# Mutating a nanobody against a polyketide cyclase/dehydrase

The target is a polyketide cyclase/dehydrase from Oscillospiraceae.

Target sequence: MKRERISQMAAVLHAPVEQVWNVVTDNTDWSWRSDLCAIKEKPDGVTFIEYPKKGSETVFRIVKKDPYRLYAFHMEHAMFTGEWTGEFSKAPSGGTCIVFTERLRIRNPVIWLLSFALMDLHGMQERYFHDLRVKLGEKSDEEA

Starting nanobody, numbered sequentially along the chain: EVQLVESGGGLVQAGGSLRLSCVASGITISKRSLAWYRQPPGNERDWVATILKDETFYADSVKGRFTVSRDNAKNTLYLQMNSLEPEDTATYYCWDNKFEIWGQGTLVTVSS

Computed backbone of the complex, before any changes:
Amino acid sequence: MKRERISQMAAVLHAPVEQVWNVVTDNTDWSWRSDLCAIKEKPDGVTFIEYPKKGSETVFRIVKKDPYRLYAFHMEHAMFTGEWTGEFSKAPSGGTCIVFTERLRIRNPVIWLLSFALMDLHGMQERYFHDLRVKLGEKSDEEA
Amino acid sequence: EVQLVESGGGLVQAGGSLRLSCVASGITISKRSLAWYRQPPGNERDWVATILKDETFYADSVKGRFTVSRDNAKNTLYLQMNSLEPEDTATYYCWDNKFEIWGQGTLVTVSS
């Protein structure tokens, strides 16, 4: 068994792709993230660490960074390993289409089962998108 | 109990077309985030397409060739696959994001 969890969030944003990309990929301006205490970049230029307000840190290693199109990294955490992929494109209606996919491989079967109760992946992604829309000055499509 | 059941896979020549179906039970598919994934032989499952409300999203490798849609009356998600290539050979899975539920998969084989 892979002990895998996948969470995906997709949205159409009004901001142009360059603006959305710059917000998402700028590890020096993270204060818009309501779930974080800090992001620290390592000197190697491809590794960064997110320090959440709750829980333990996640180490990210960038594996692909194609400006305005594809951002991908490997994740390492005490409870899991995984991959994150962000795909960016122009929306047919204007603005930006984003598709962010998180694939976690939970370290053991007990942790995997507990993760459904203890790790609200969909809620964490919804919080991320809410924060992103606020940063961009946009209304939430899922509001009320 | 939530179930997703895929069908429509088979053997097809390169350049051909297939339409996959995913019939949902235990949930109503309208307005949900539903997706197609595929697992090529010996590889991980790869994202193919997502539908959320009235919006559709596609992986770069299938844009312009594949179309995802839903029929709310039949509670069914579709994947129309055109201009098929041998690298499209995979088991295709329907997936519900909210409940993290997979279908059993349907095999598509594209011969050269």

All structures and effects on binding here are computed, not measured, and reflect a model's judgment of the predicted interface.

## Trial 1

Problem: The starting nanobody is the template until a variant improves on it. Is the predicted effect of K53→R + E55→D + F57→L + N97→R on its affinity positive, negative or null?

Solution: Strongly negative. In the template, F57 of CDR2 packs against target A10, A11, V12, C97 and V99, while N97 of CDR3 hydrogen-bonds to target H122 and the backbone of target Q8. The variant cannot be placed reliably. Disturbing either site could explain this, but the four mutations cannot be separated.

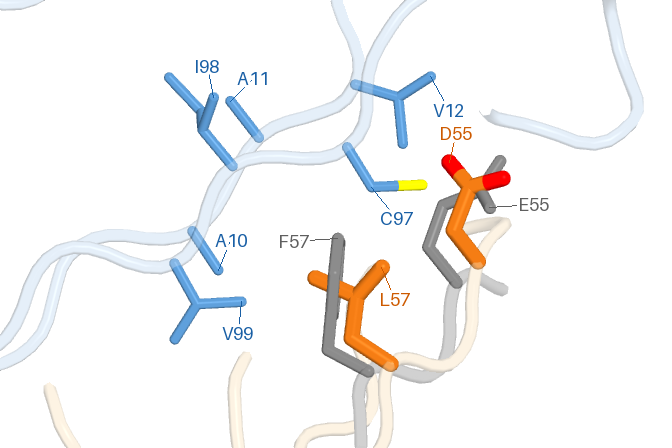
F57→L and E55→D beside target A10, V12 and V99, with old side chains gray, new ones orange and target residues blue. Each close-up shows one of several predicted models, with close polar atoms joined by dashes; the text follows the consensus of the predictions, so the two can differ.

## Trial 2

Problem: Is the E55→K variant predicted to be a stronger binder than the template?

Solution: No, about equivalent, so the template stays. Glutamate and lysine at this CDR2 position both rest against target V12. Since reversing the charge changes little, the contact probably uses the hydrocarbon stretch that they share.

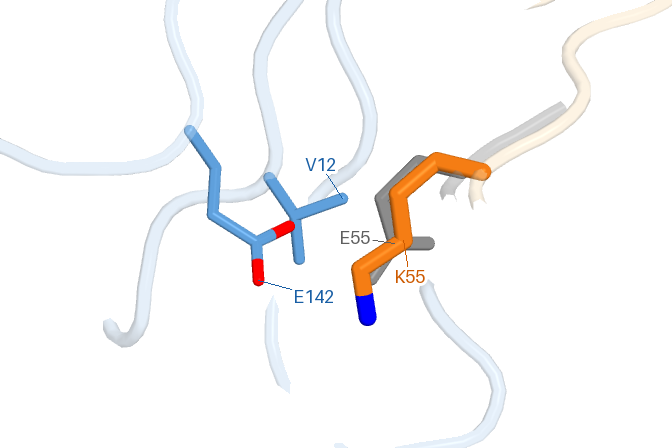
E55→K with target V12 and E142.

## Trial 3

Problem: Would the E55→L + N97→D variant be expected to bind less well than the template?

Solution: Yes, far less well, and no dependable complex emerges. Aspartate resembles asparagine in shape, but it is charged and lacks the amide hydrogen-bond donor. That may upset the bonds from binder N97 to target Q8 and H122, although the leucine at 55 could also contribute.

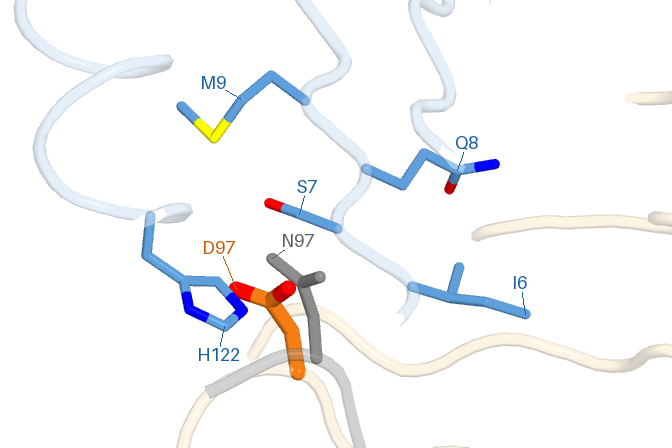
N97→D laid onto the template's pose, near target Q8, M9 and H122.

## Trial 4

Problem: Imagine a binder that differs from the template only by E55→W + F57→P. How would its predicted affinity compare?

Solution: It would be much lower, with its placement uncertain. Proline removes the aromatic ring that covers the target's nonpolar patch around A10 and V99, and it constrains the backbone. Tryptophan adds bulk beside target V12. Either could be responsible.

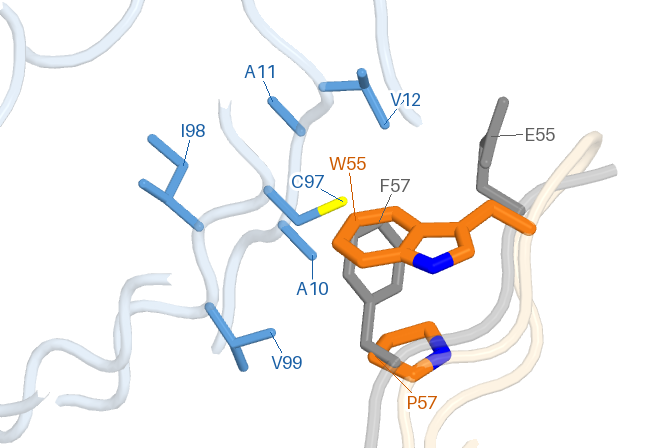
F57→P and E55→W with target A10, V12, C97 and V99.

## Trial 5

Problem: Relative to the template, would E100→P be expected to raise or lower binding?

Solution: Lower it, and by a wide margin. Binder E100 in CDR3 forms a salt bridge with target R5 and lies against target H122. This mutation alone leaves no trustworthy binding mode, so the position matters. The cause may be the lost charge pair, proline's restriction of the loop, or both.

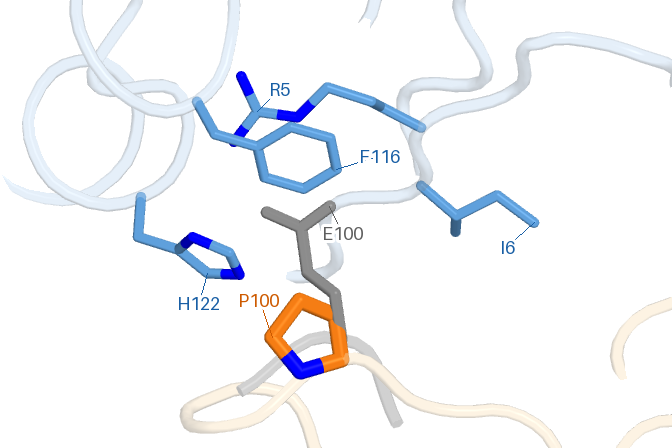
E100→P laid onto the template's pose, near target R5, I6 and H122.

## Trial 6

Problem: If the binder carried A35→L + T50→F + L52→M + N97→S, would its modelled binding get stronger?

Solution: No, it would weaken. There is new packing: L35 meets target Q8, F50 meets target A10 and V99, and M52 lies along target A10 to V12. However, the hydrogen bond from T50 to target Q8 disappears, and S97 only grazes the partners that N97 bonded.

The binder also shifts. Its Y37 and W47 gain hydrogen bonds, but its E44 loses a salt bridge to target R105 and its K53 approaches the like-charged target R133. The added packing apparently fails to repay these costs.

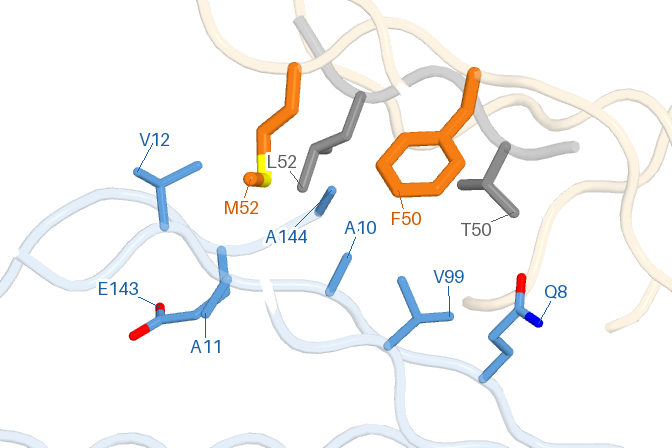
L52→M and T50→F with target Q8, A10, V12 and V99.

## Trial 7

Problem: Is the computed effect of L52→P + F57→W + N97→T + E100→G on affinity positive, negative or null?

Solution: Strongly negative, with no reliable structure to inspect. Glycine cannot keep the salt bridge to target R5, threonine changes the hydrogen-bonding group facing target Q8, and tryptophan may be too large for the space F57 occupies. With proline also entering CDR2, no single cause stands out.

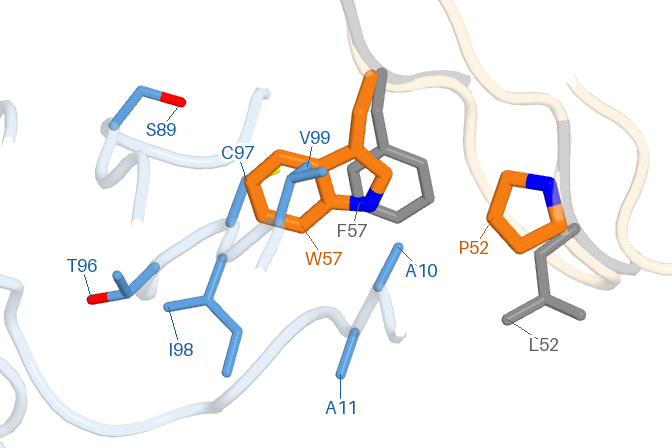
F57→W and L52→P laid onto the template's pose, near target A10, C97 and V99.

## Trial 8

Problem: Is the K53→R variant a stronger predicted binder than the template?

Solution: No, roughly equivalent, and it is not kept. Binder K53 in CDR2 only brushes target E142, and arginine finds no lasting partner. Exchanging one positive side chain for another seems to matter little at the rim of the interface.

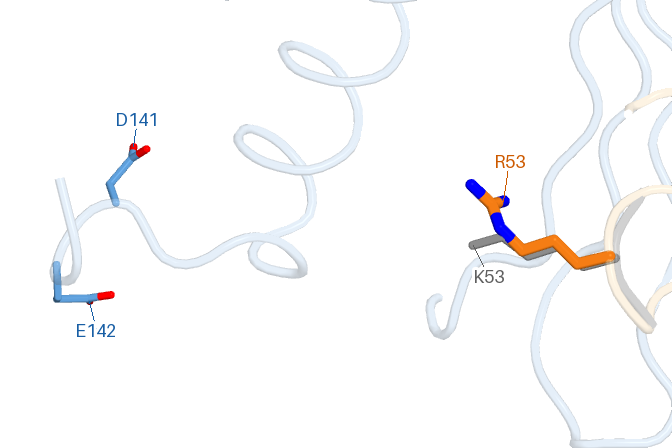
K53→R with target D141 and E142.

## Trial 9

Problem: Is the W95→Y + N97→L variant predicted to bind less well than the template?

Solution: Yes, far less well, and its position on the target is unresolved. Binder W95 in CDR3 spreads over target I6, S7 and Q8. Tyrosine offers a smaller ring, and leucine at 97 cannot make side-chain hydrogen bonds. Both plausibly loosen the hold on the same target strand.

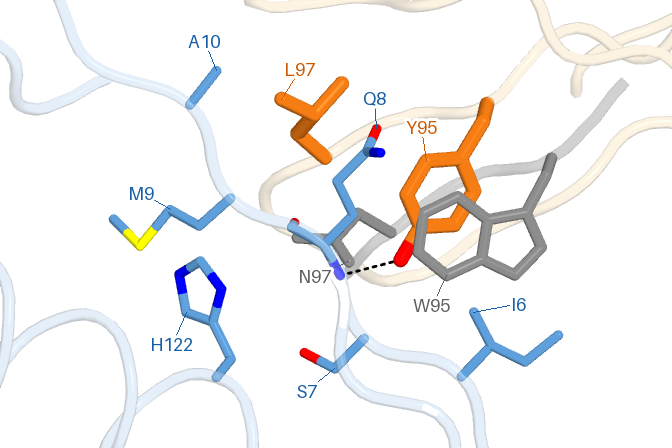
N97→L and W95→Y with target I6, S7, Q8 and H122.

## Trial 10

Problem: Suppose the template receives F57→L + W95→F + N97→R + K98→Y. How would its modelled affinity compare?

Solution: It would be much lower, with no convincing complex. Two packing side chains, F57 and W95, shrink together, while a long, charged arginine replaces the compact N97 by target Q8 and H122. Binder K98 only skims target H122, making it a less obvious suspect, though none of the four is isolated.

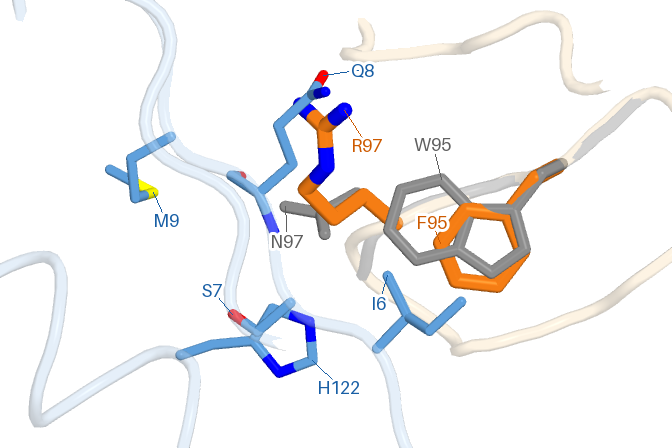
N97→R and W95→F laid onto the template's pose, near target I6, Q8 and H122.

## Trial 11

Problem: Would K53→Y + F57→I be expected to raise or lower binding relative to the template?

Solution: Lower it sharply, and the variant cannot be positioned with confidence. Binder K53 hardly reaches the target, so suspicion falls on F57→I, although tyrosine at 53 is untested alone. Isoleucine is hydrophobic, but its branched shape may cover the target's nonpolar patch less well than a flat ring.

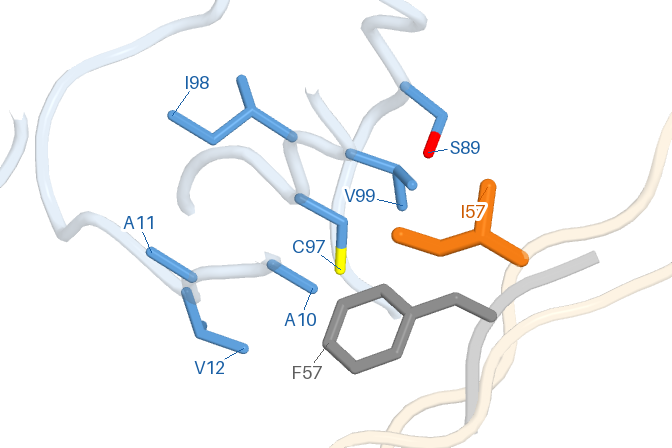
F57→I with target A10, A11, V12, C97 and V99.

## Trial 12

Problem: If the binder carried L52→Q + E55→K, would its predicted binding get stronger?

Solution: Yes, and this variant becomes the template. Where L52 in CDR2 scarcely reaches target A10, glutamine packs against it and hydrogen-bonds to its backbone. K55 keeps the contact with target V12. Because E55→K alone changes little in trial 2, the gain probably comes from glutamine, whose amide suits an exposed strand backbone.

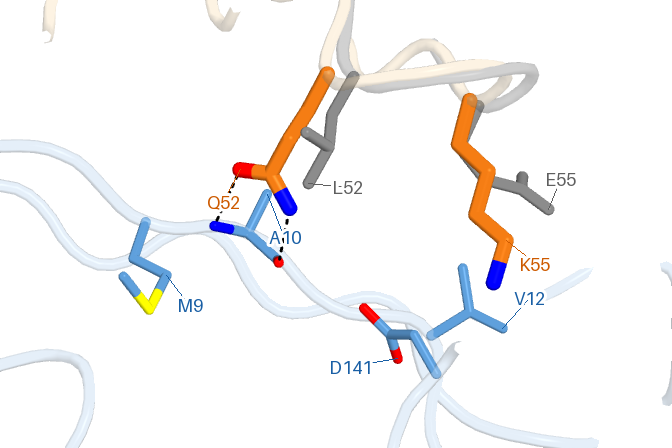
L52→Q and E55→K with target M9, A10 and V12.

## Trial 13

Problem: Is the predicted effect of F57→L + E100→A on affinity positive, negative or null?

Solution: Strongly negative, and no credible arrangement is found. Alanine removes the charge that pairs with target R5, while leucine replaces the ring on the nonpolar patch. Neither restricts the backbone as proline does, which points to lost side-chain contacts without showing which loss matters more.

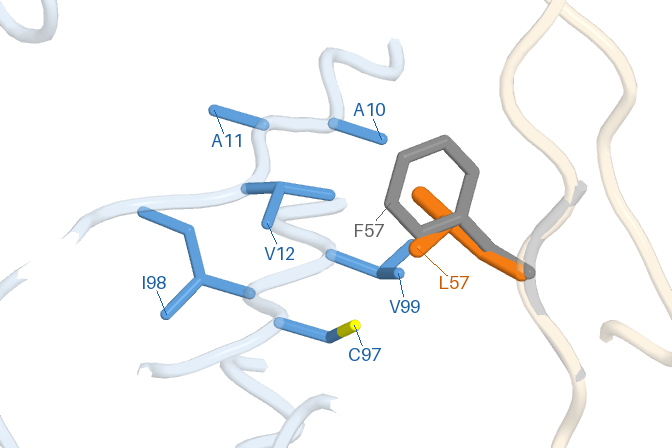
F57→L laid onto the template's pose, near target A10, V12 and V99.

## Trial 14

Problem: Is the T50→A + K53→L + F57→N + N97→D variant modelled as a stronger binder than the template?

Solution: No, far weaker, with its binding mode in doubt. Alanine lacks the hydroxyl that T50 offers target Q8, asparagine puts a polar group at the nonpolar patch, and aspartate removes a donor at 97. Any of these could hurt, whereas K53 has no persistent contact to lose.

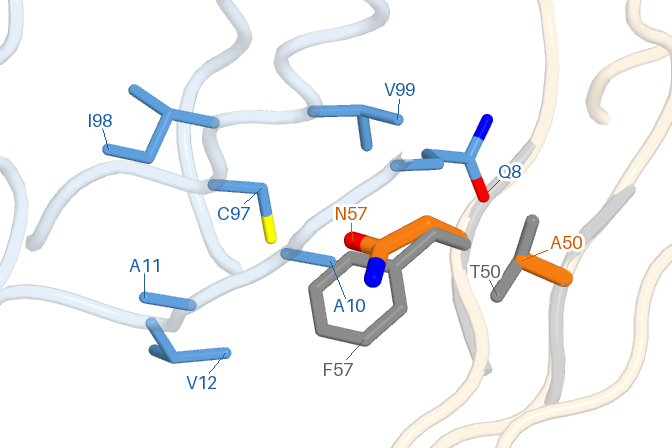
F57→N and T50→A laid onto the template's pose, near target Q8, A10 and V99.

## Trial 15

Problem: Would the S33→L variant be expected to bind less well than the template?

Solution: No, it is predicted to bind better, and it becomes the template. Binder S33 in CDR1 has no stable contact, whereas the larger leucine reaches target Q8 and M9. Meanwhile, binder W47 loses contact with target Q8, and Q52 loses its hydrogen bond and packing with target A10. The new hydrophobic contact appears to outweigh those losses.

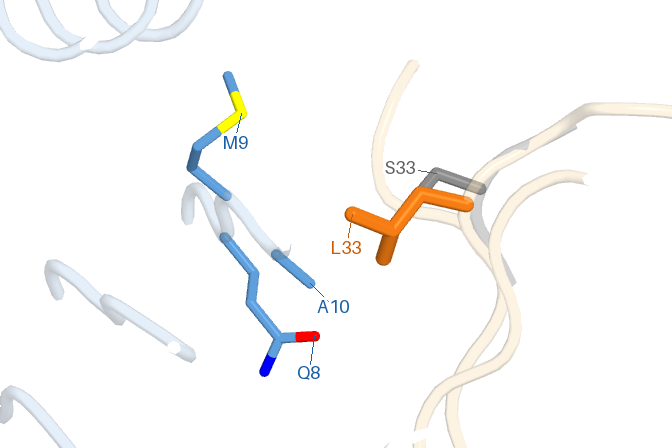
S33→L with target Q8, M9 and A10.

## Trial 16

Problem: Imagine the template altered only by L33→K + F57→I + A59→L + E100→D. How would its computed affinity compare?

Solution: It would be much lower, with no reliable placement. In this template, E100 pairs with target R5 and hydrogen-bonds to target H122 and the target I6 backbone. Aspartate keeps the charge but may lack the reach. The variant also loses the F57 ring, puts a charge where L33 packs and enlarges the noncontacting A59, so the cause remains open.

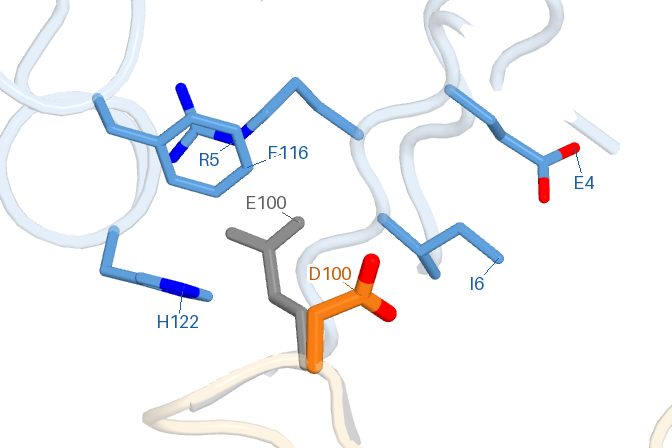
E100→D laid onto the template's pose, near target R5, I6 and H122.

## Trial 17

Problem: Relative to the template, should L34→M + Q52→I + K53→R + F99→L raise or lower predicted binding?

Solution: Raise it, and all four mutations enter the template. The contacts do not explain why. Binder positions 34 and 99 make no sustained contact before or after, I52 grazes target A10 as Q52 did, and R53 gives up the contact K53 had with target E143. An effect on loop shape is possible, but no single mutation can be credited.

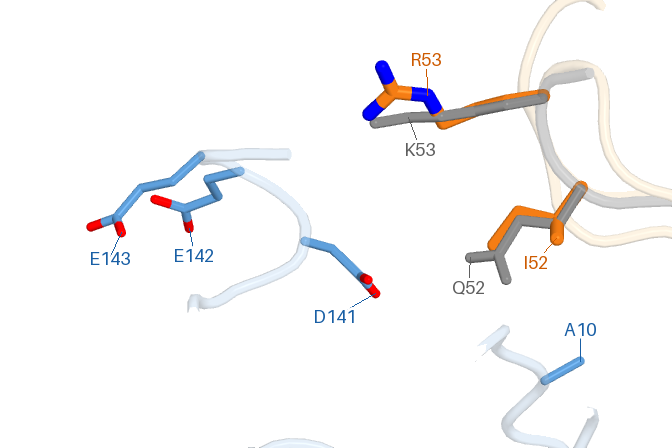
K53→R and Q52→I with target A10, E142 and E143.

## Trial 18

Problem: If the binder carried I52→T, would its modelled binding get stronger?

Solution: No, it would weaken greatly, so the template stays. No dependable complex is obtained, a result that the faint contact between I52 and target A10 does not explain. Polarity alone is an unlikely reason, given glutamine's showing in trial 12. Threonine may be too small to support the surrounding CDR2 structure.

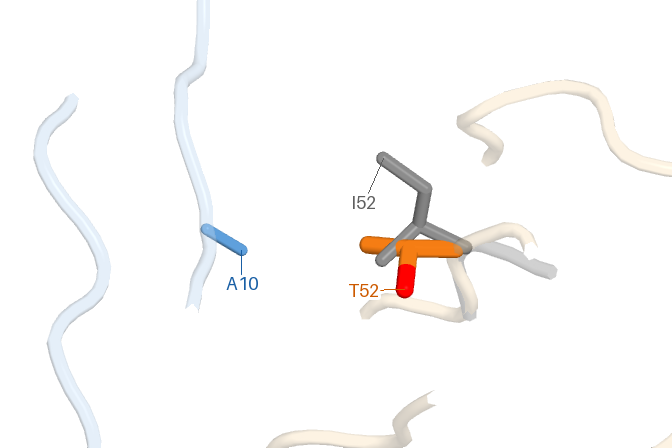
I52→T laid onto the template's pose, near target A10.

## What the predictions favor

The best design is the variant from trial 17, predicted to bind far better than the start and modelled with a confident interface. Relative to the start, it carries S33→L + L34→M + L52→I + K53→R + E55→K + F99→L.

Final sequence: EVQLVESGGGLVQAGGSLRLSCVASGITISKRLMAWYRQPPGNERDWVATIIRDKTFYADSVKGRFTVSRDNAKNTLYLQMNSLEPEDTATYYCWDNKLEIWGQGTLVTVSS

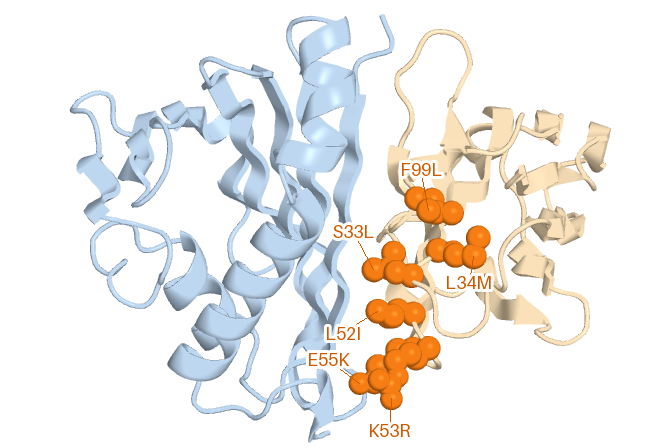
The whole final complex, with the target pale blue, the binder pale orange and side chains that differ from the start as orange spheres.

The predictions favor a binder that covers the target strand from R5 to V12. Broad nonpolar side chains supply the packing: F57 on the patch around target A10, V12 and V99, W95 over target I6 to Q8, and L33 against target Q8 and M9. The framework adds W47 on target E87 and V99, and W102 on target I6.

The favored polar groups are a hydroxyl at binder position 50 for target Q8, an asparagine at 97 for the target's Q8 backbone and H122, and a glutamate at 100 for target R5. Framework D60 pairs with target R69, and K63 hydrogen-bonds to target S89. Single mutations support the choices at binder positions 33, 52 and 100, while the case for 50, 57, 95 and 97 rests on combined changes.

There is some freedom at binder position 53, which accepts lysine or arginine, and at 55, which accepts glutamate or lysine. The predictions disfavor proline at 100, threonine at 52, and every tested combination that replaces F57 or N97. They favor keeping that core intact and adding contact from an unused position beside it, as leucine does at 33.